# A nanobody interface with a bacterial CHY-type domain

The starting design was a 117-residue nanobody modelled against helices and adjoining loops of a bacterial CHY-type domain-containing protein. All structures and binding effects described here were computed, and none is an experimental finding.

Target sequence: MERPVVRGAVVDDETRCAHYHGPSDIIAIKFRCCGEFYPCFRCHQDAADHPIERWPIADQEQPAVLCGACGHVLTVRGYLDSSGCPSCSAQFNERCALHHHLYFEPASV

Starting design: EVQLVESGGGLVQPGRSLTLSCAASGFSSGIFDAGWYRQAPGKQRELVAAIPGDVTSYADSVKGRFTISRDNAKNSIYLQMNSLRPEDTALYYCAASFYEDQMKLYWGQGTQVTVSS

Predicted structure:
């Protein structure tokens, strides 16, 4: 299958962007509000004419996180439960944990 | 080298306020993304508030009561906690990344907040 198109200020084939382009900045997020992949929330803010809509807890099985290193698409739950890609073992940037509430509803009691 | 040092914790009564501070040092490029986590006894650590760049986000349990801010001139990150409740009792950690090291999230040692009568 072809890897999804990633929109935004992408700077390389592993989905690094103008905002976040360190060695492990290799993910793109499918935004619930539009169904499009962007490398980060800032790419979405710059390109979109609508606010971010987070994935609700009920949708954690949706395939919404692309590994730019290999093209594997993780579910929301799969991404939140891992530190790297289950397919190619590429390490994800741990700093992105600070962005989770921008993309996904937190699983809280 | 890089250090994050939290302060401002303590014992307070329910309904009162506290301001947590996190002073960052040992870097050359400045704080890029930052946030506050907390961990209550017997619970998993949770993200409380984040300020990636100039965008703020909050856990639903603290929204409207807590405010995260930053002062780039002082290399500091703040958490204003109003209307404190006993369930806010936890060890609060500052976490940050720096422009020069985008892969790594740095952590402070934590500051205890206890909300009790």
């Amino acid at each position: 299958m072809e890897r999804p198109v990633v929109r935004g200020a992408v700077v390389d084939d592993e989905t690094r962007c103008a905002h976040y382009h360190g060695p492990s900045d290799i993910i793109a997020i499918k935004f619930r509000c539009c169904g499009e992949f962007y490398p980060c929330f800032r790419c979405h803010q710059d390109a979109a004419d609508h606010p971010i809509e987070r994935w609700p807890i009920a949708d954690q099985e949706q395939p919404a996180v692309l590994c730019g290193a290999c093209g594997h698409v993780l579910t929301v739950r799969g991404y939140l439960d891992s530190s790297g890609c289950p397919s190619c073992s590429a390490q994800f940037n741990e700093r992105c944990a600070l962005h989770h509430h921008l993309y996904f509803e937190p699983a809280s009691v | 080298e890089v250090q994050l040092v939290e302060s401002g914790g303590g014992l307070v009564q329910p309904g009162r306020s506290l301001t947590l501070s996190c002073a960052a040092s040992g870097f050359s490029s400045g704080i890029f993304d930052a946030g506050w986590y907390r961990q209550a006894p017997g619970k998993q650590r949770e993200l409380v508030a984040a300020i990636p760049g100039d965008v703020t986000s909050y856990a639903d349990s603290v929204k409207g009561r807590f405010t995260i801010s930053r002062d780039n001139a002082k290399n500091s990150i703040y958490l204003q906690m109003n209307s404190l409740r006993p369930e806010d009792t936890a060890l609060y950690y500052c976490a940050a990344s720096f422009y020069e090291d985008q892969m790594k999230l740095y952590w402070g040692q934590g500051t205890q907040v206890t909300v009790s009568s």

Numbering is sequential along each chain and follows no antibody scheme. In CDR1, Phe32 lay against target Tyr20 and Arg95, and Asp33 paired with that arginine. CDR2 met target Phe41, Arg42, Leu98, His99 and Leu102, while CDR3 reached target Pro23, Ser24 and Asn93 through Arg95. From the framework, Tyr37, Leu47 and Asp60 engaged target Leu98, His101 and Arg54, respectively. Each mutant carried replacements in the binder and was compared with its parent, the best design up to that point.

## CDR1 and CDR3 around target Arg95 and Leu98

The first mutant changed leucine 105 to phenylalanine. This CDR3 leucine had rested on target Glu94, Arg95 and Leu98, with a backbone hydrogen bond to the glutamate. The predicted consequence for complex formation was a loss. The mutant could not be placed reliably, so any explanation is tentative, but a rigid ring may have fitted poorly where a branched chain had sat.

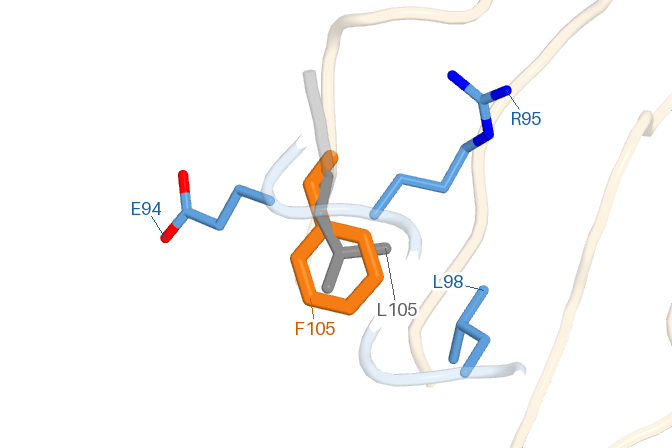
Leucine 105 to phenylalanine, with the old side chain in gray, the new one in orange, and target Glu94, Arg95 and Leu98 in blue. These views use one predicted model apiece and draw its polar contacts as dashes; only those that persist from model to model count as bonds in the text.

Changing aspartate 33 to glutamate lengthened a side chain that held a salt bridge to target Arg95 and a hydrogen bond to target His99. The replacement pushed predicted binding upward, and this mutant became the parent. Glu33 kept both interactions, added a hydrogen bond to target Tyr20 and packed against both target rings. The extra methylene probably let the same charge reach more partners.

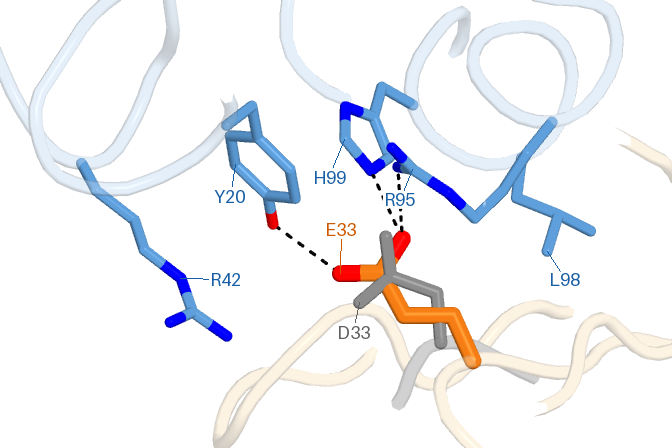
Aspartate 33 to glutamate, among target Tyr20, Arg42, Arg95 and His99.

The next mutant combined glutamate 33 to asparagine, within that polar network, with alanine 34 to methionine, at a residue that only grazed target Leu98. The pair was expected to leave the nanobody binding far less tightly. No dependable pose emerged. Losing the charge opposite target Arg95 was a plausible cause, although the bulkier methionine could also have contributed.

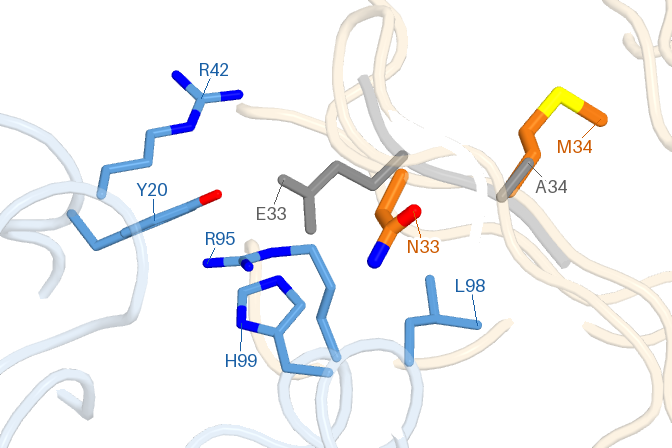
Glutamate 33 to asparagine and alanine 34 to methionine, laid onto the parent's pose beside target Tyr20, Arg95 and Leu98.

Serine 97 to glycine removed a small CDR3 side chain that lay against target Arg95. Relative to the parent, the computed binding outcome was a loss. Gly97 scarcely reached the arginine, and Glu33 no longer packed against target Tyr20 or Arg95, although CDR3 gained backbone hydrogen bonds. The serine may have helped to hold this cluster in register.

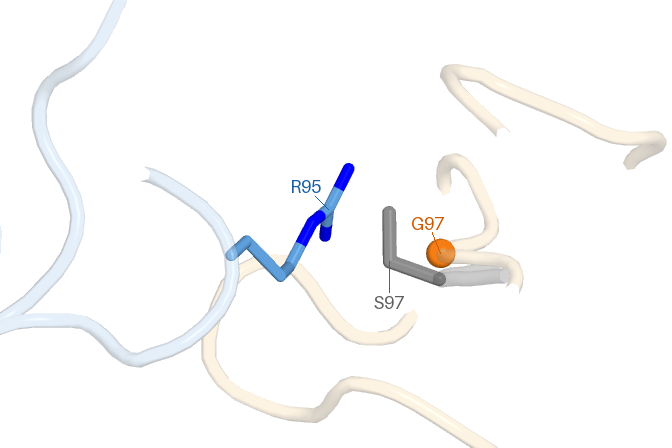
Serine 97 to glycine, beside target Arg95.

Glycine 35 to leucine added a side chain where CDR1 had only brushed target Leu98. For this mutant, predicted binding deteriorated sharply. No convincing complex was obtained, perhaps because the position had no room for a leucine.

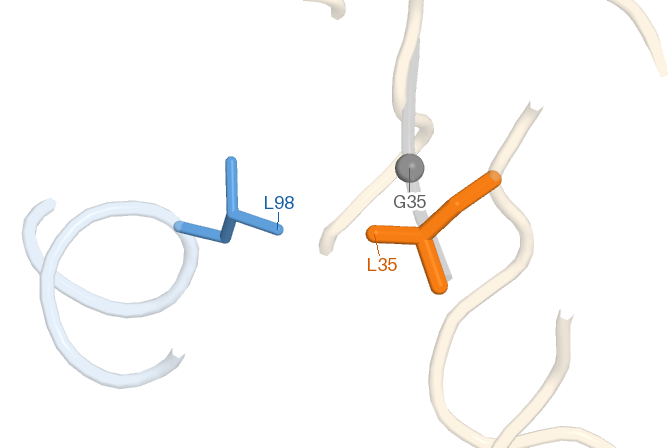
Glycine 35 to leucine, beside target Leu98.

Leucine 105 to arginine altered the CDR3 contact with target Glu94, Arg95 and Leu98. The modelled effect on complex formation was a large loss, and the mutant's placement was uncertain. Together with the phenylalanine result, this suggested a preference for a compact aliphatic group, despite the acidic target residue nearby.

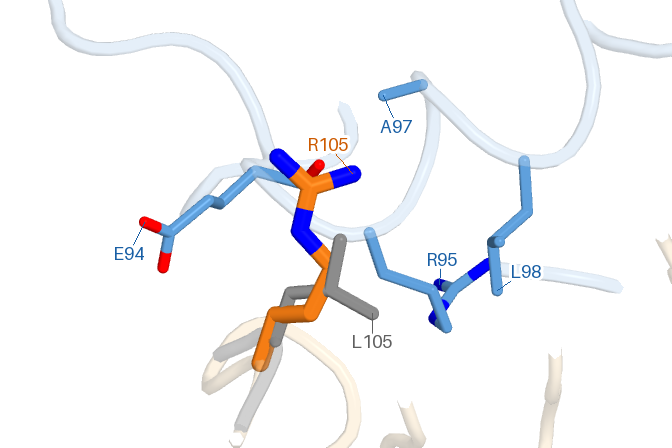
Leucine 105 to arginine, superimposed on the parent's pose near target Glu94, Arg95 and Leu98.

## CDR2 and CDR3 on either side of the site

Proline 52 to leucine was paired with alanine 59 to glycine in CDR2. The proline had contacted target Phe41, His99 and Leu102, whereas the alanine lay at the fringe of target His101 and Pro106. Together the replacements raised predicted binding, and both were carried forward. Leu52 packed against target Phe41 and His99 and made a backbone hydrogen bond to target Arg42, which also formed a salt bridge with binder Asp54. The backbones of Gly59 and Leu47 bonded to target His101. A less constrained loop may have settled more closely, though neither replacement could be credited alone.

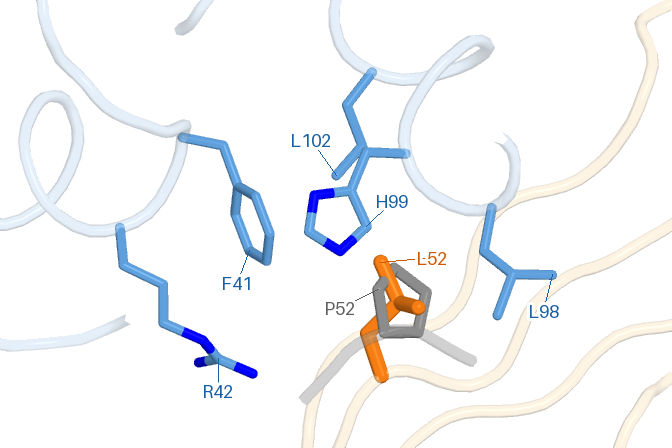
Proline 52 to leucine, near target Phe41, Arg42, His99 and Leu102.

Glycine 59 to leucine and serine 97 to phenylalanine enlarged two small residues, the first bonded through its backbone to target His101 and the second touching target Arg95. The resulting nanobody was predicted to bind much less tightly. Leu59 met target His101 and Pro106, and Phe97 spread over target Glu94, Arg95 and Leu98, but the binder lost its Asp54 salt bridge and some Met103 packing. The added bulk may have displaced more useful interactions.

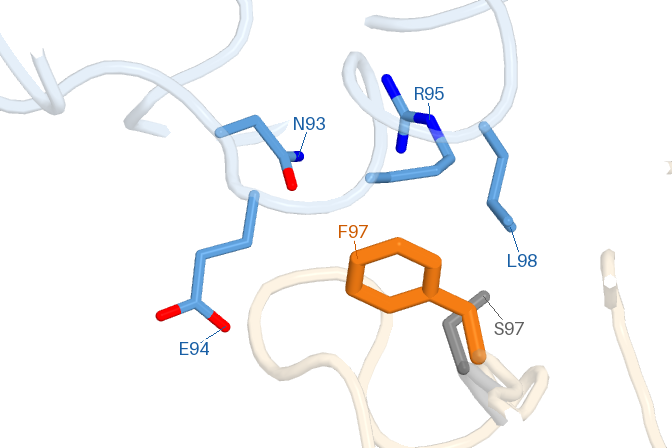
Serine 97 to phenylalanine, near target Asn93, Glu94, Arg95 and Leu98.

Valine 55 to tyrosine and serine 97 to tyrosine changed residues lying against target Phe41 and Arg95, respectively. Against the parent, the computed outcome was a large loss of binding. Tyr55 additionally reached target Leu102, and Tyr97 hydrogen-bonded to the target backbone from Glu94 to Cys96, while binder Glu33 and Leu47 gave up contacts. The new bonds did not explain the result, although both mutants with a ring at position 97 were consistent with crowding there.

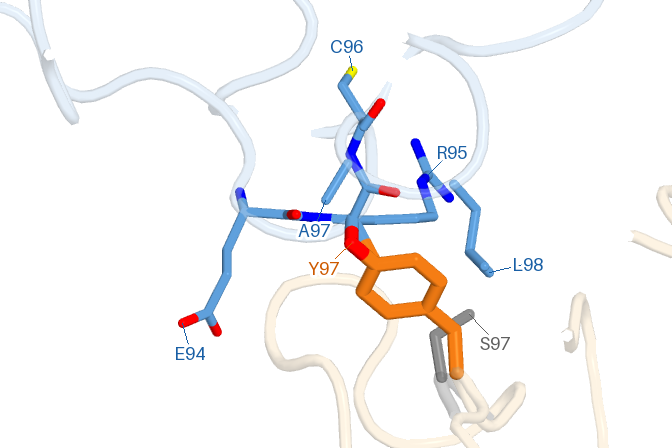
Serine 97 to tyrosine, alongside target Glu94 through Leu98.

Leucine 52 to glycine came with glycine 53 to isoleucine. The leucine had covered target Phe41 and His99, and the glycine had only skimmed target Arg42. For this mutant, modelled binding worsened greatly. Neither new residue kept a steady hold on the target, and the backbone bonds from Leu47 and Gly59 to target His101 disappeared. A hydrophobic group one position along apparently could not stand in for the leucine.

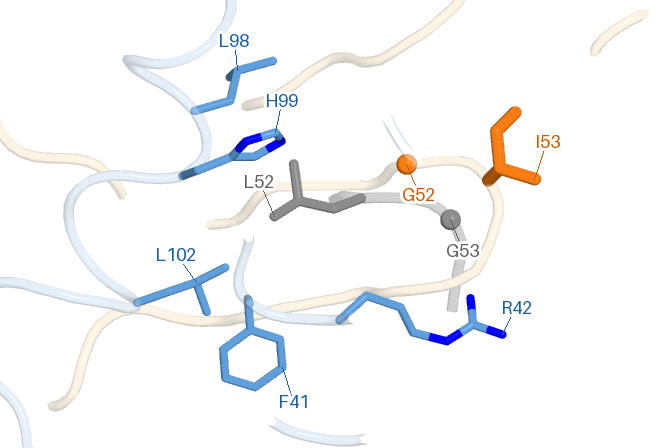
Leucine 52 to glycine and glycine 53 to isoleucine, near target Phe41, Arg42 and His99.

Tyrosine 58 to phenylalanine, at a marginal contact with target His101, accompanied glutamine 102 to isoleucine, at a residue whose backbone bonded to target Asn93 and Arg95. The predicted consequence for complex formation was a large loss. Phe58 stayed peripheral, Ile102 kept only the bond to the arginine, and Met103 lost its backbone pairing with target Glu94. The β-branched isoleucine may have distorted CDR3, but its effect was not isolated.

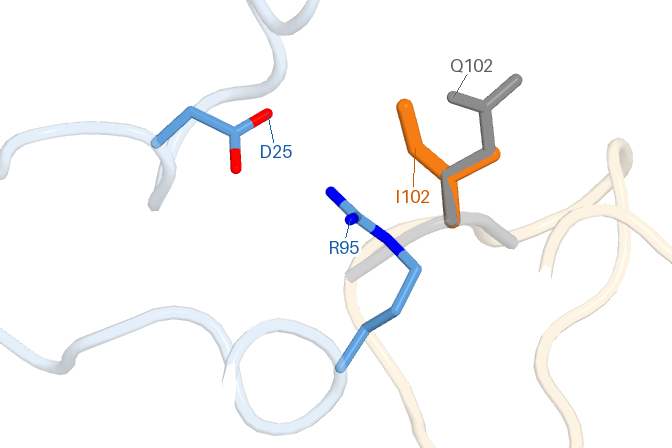
Glutamine 102 to isoleucine, with target Asp25 and Arg95.

Leucine 52 to aspartate put a charge at the position facing target Phe41 and His99. This pushed predicted binding downward. Asp52 formed a hydrogen bond to target Tyr20 and a salt bridge to target Arg42, but the leucine's packing vanished, as did the Asp54 salt bridge. The new polar contacts evidently may not have repaid the loss of nonpolar cover over the target's rings.

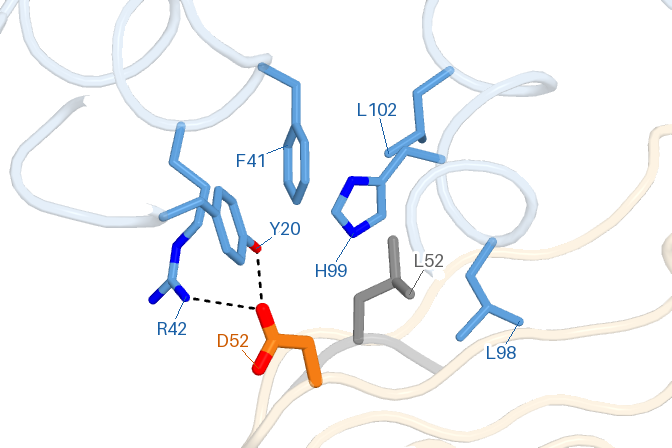
Leucine 52 to aspartate, among target Tyr20, Phe41, Arg42 and His99.

## Target Tyr20 and the adjoining helical face

Glutamate 33 to aspartate shortened the side chain linking target Tyr20, Arg95 and His99. The replacement was expected to leave the nanobody binding far less tightly. Asp33 retained the salt bridge and the bond to the histidine but no longer reached the tyrosine, and CDR3 lost backbone bonds to target Asn93 and Glu94. Since the charge was unchanged, reach was the likely distinction.

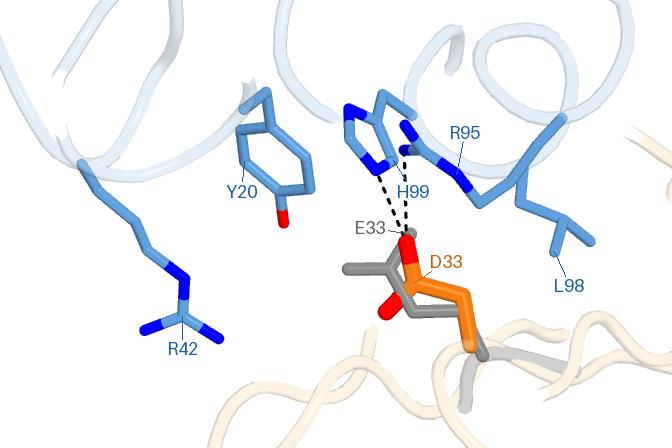
Glutamate 33 to aspartate, with target Tyr20, Arg95 and His99.

Glutamate 33 to threonine altered the same network, together with glutamine 102 to tyrosine at the backbone contact with target Asn93 and Arg95. Compared with the parent, the predicted binding outcome was a large loss. No pose was secure enough to interpret, but the result agreed with a need for a long acidic residue at position 33, without excluding harm from the tyrosine.

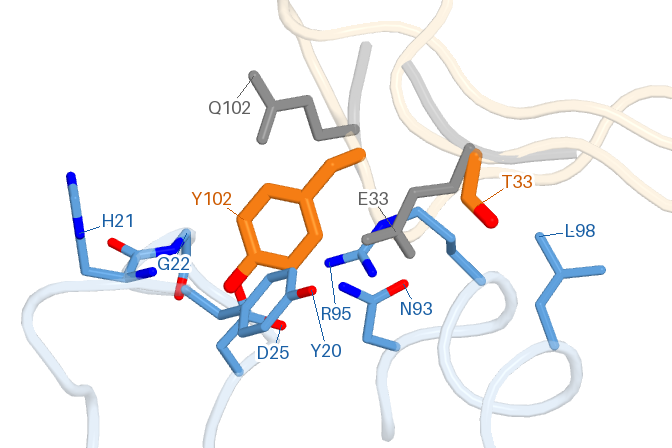
Glutamate 33 to threonine and glutamine 102 to tyrosine, laid onto the parent's pose near target Tyr20, Asn93 and Arg95.

Alanine 50 to isoleucine was combined with tyrosine 58 to glutamate. The alanine had sat against target Leu98, and the tyrosine had hardly met target His101. For this mutant, predicted binding improved, and it became the parent. Ile50 spanned target Leu98 and Leu102, while Ser57 and the Glu58 backbone took over hydrogen bonding to target His101 from Leu47 and Gly59. Fuller hydrophobic packing, the rearranged bonds or both could have been responsible.

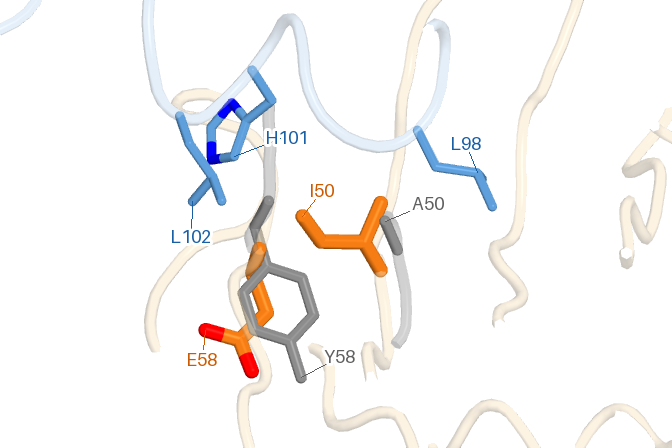
Alanine 50 to isoleucine and tyrosine 58 to glutamate, near target Leu98, His101 and Leu102.

Phenylalanine 32 to tyrosine came with glutamine 102 to methionine. The phenylalanine had leaned on target Tyr20 and Arg95, and the glutamine backbone had bonded to that arginine. The computed effect on complex formation was a large loss. Without a trustworthy pose, the contacts could not show whether the added hydroxyl or the CDR3 change was responsible.

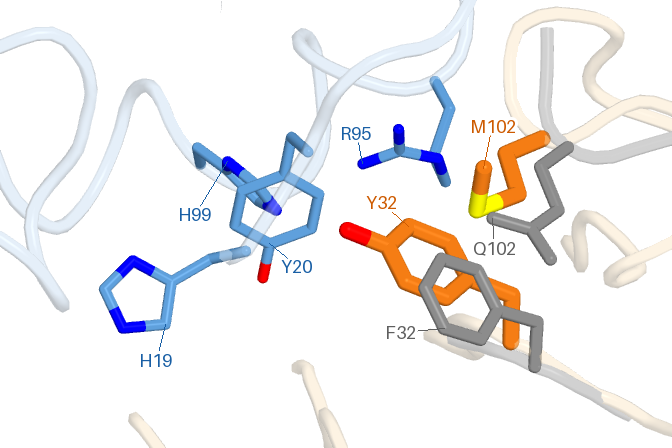
Phenylalanine 32 to tyrosine and glutamine 102 to methionine, superimposed on the parent's pose near target His19, Tyr20 and Arg95.

## The interface as a whole

The best design carried aspartate 33 to glutamate, alanine 50 to isoleucine, proline 52 to leucine, tyrosine 58 to glutamate and alanine 59 to glycine. Its predicted binding was far better than that of the starting design, and its interface was modelled with confidence.

Final design: EVQLVESGGGLVQPGRSLTLSCAASGFSSGIFEAGWYRQAPGKQRELVAIILGDVTSEGDSVKGRFTISRDNAKNSIYLQMNSLRPEDTALYYCAASFYEDQMKLYWGQGTQVTVSS

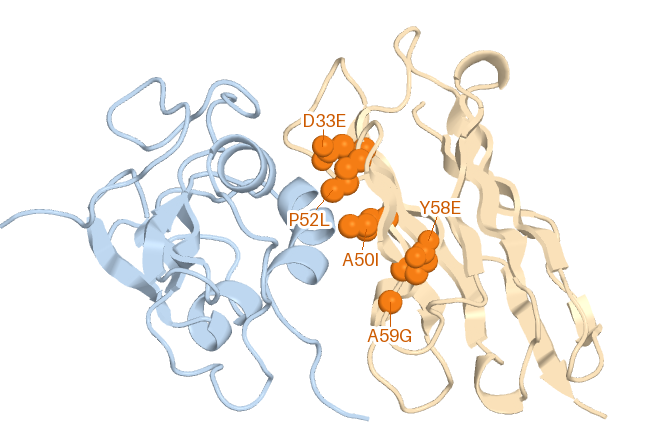
The final complex, with the target in pale blue, the binder in pale orange and the side chains that differ from the start as orange spheres.

The predictions favored a glutamate at binder position 33, long enough to join target Tyr20 and His99 while pairing with target Arg95 and, in the final complex, Arg42. Beside it, they favored aliphatic side chains at positions 50, 52 and 105, covering target Phe41, Leu98 and Leu102, although Ile50 was assessed only together with Glu58. The best design also kept Phe32 against target Tyr20, hydrogen bonds from CDR2 to target His101, and backbone bonds from Gln102 and Met103 to target Arg95 and Glu94.

Small residues were preferred at binder positions 35 and 97, glycine and serine respectively, and more tentatively at 59. The predictions argued against shortening or neutralizing Glu33, putting an acid at 52, or placing a ring or positive charge at 105. Every mutant that replaced Gln102 also fared poorly, though always with a second change. Added bulk was disfavored where its new contacts came at the expense of the network around target Arg42 and Arg95.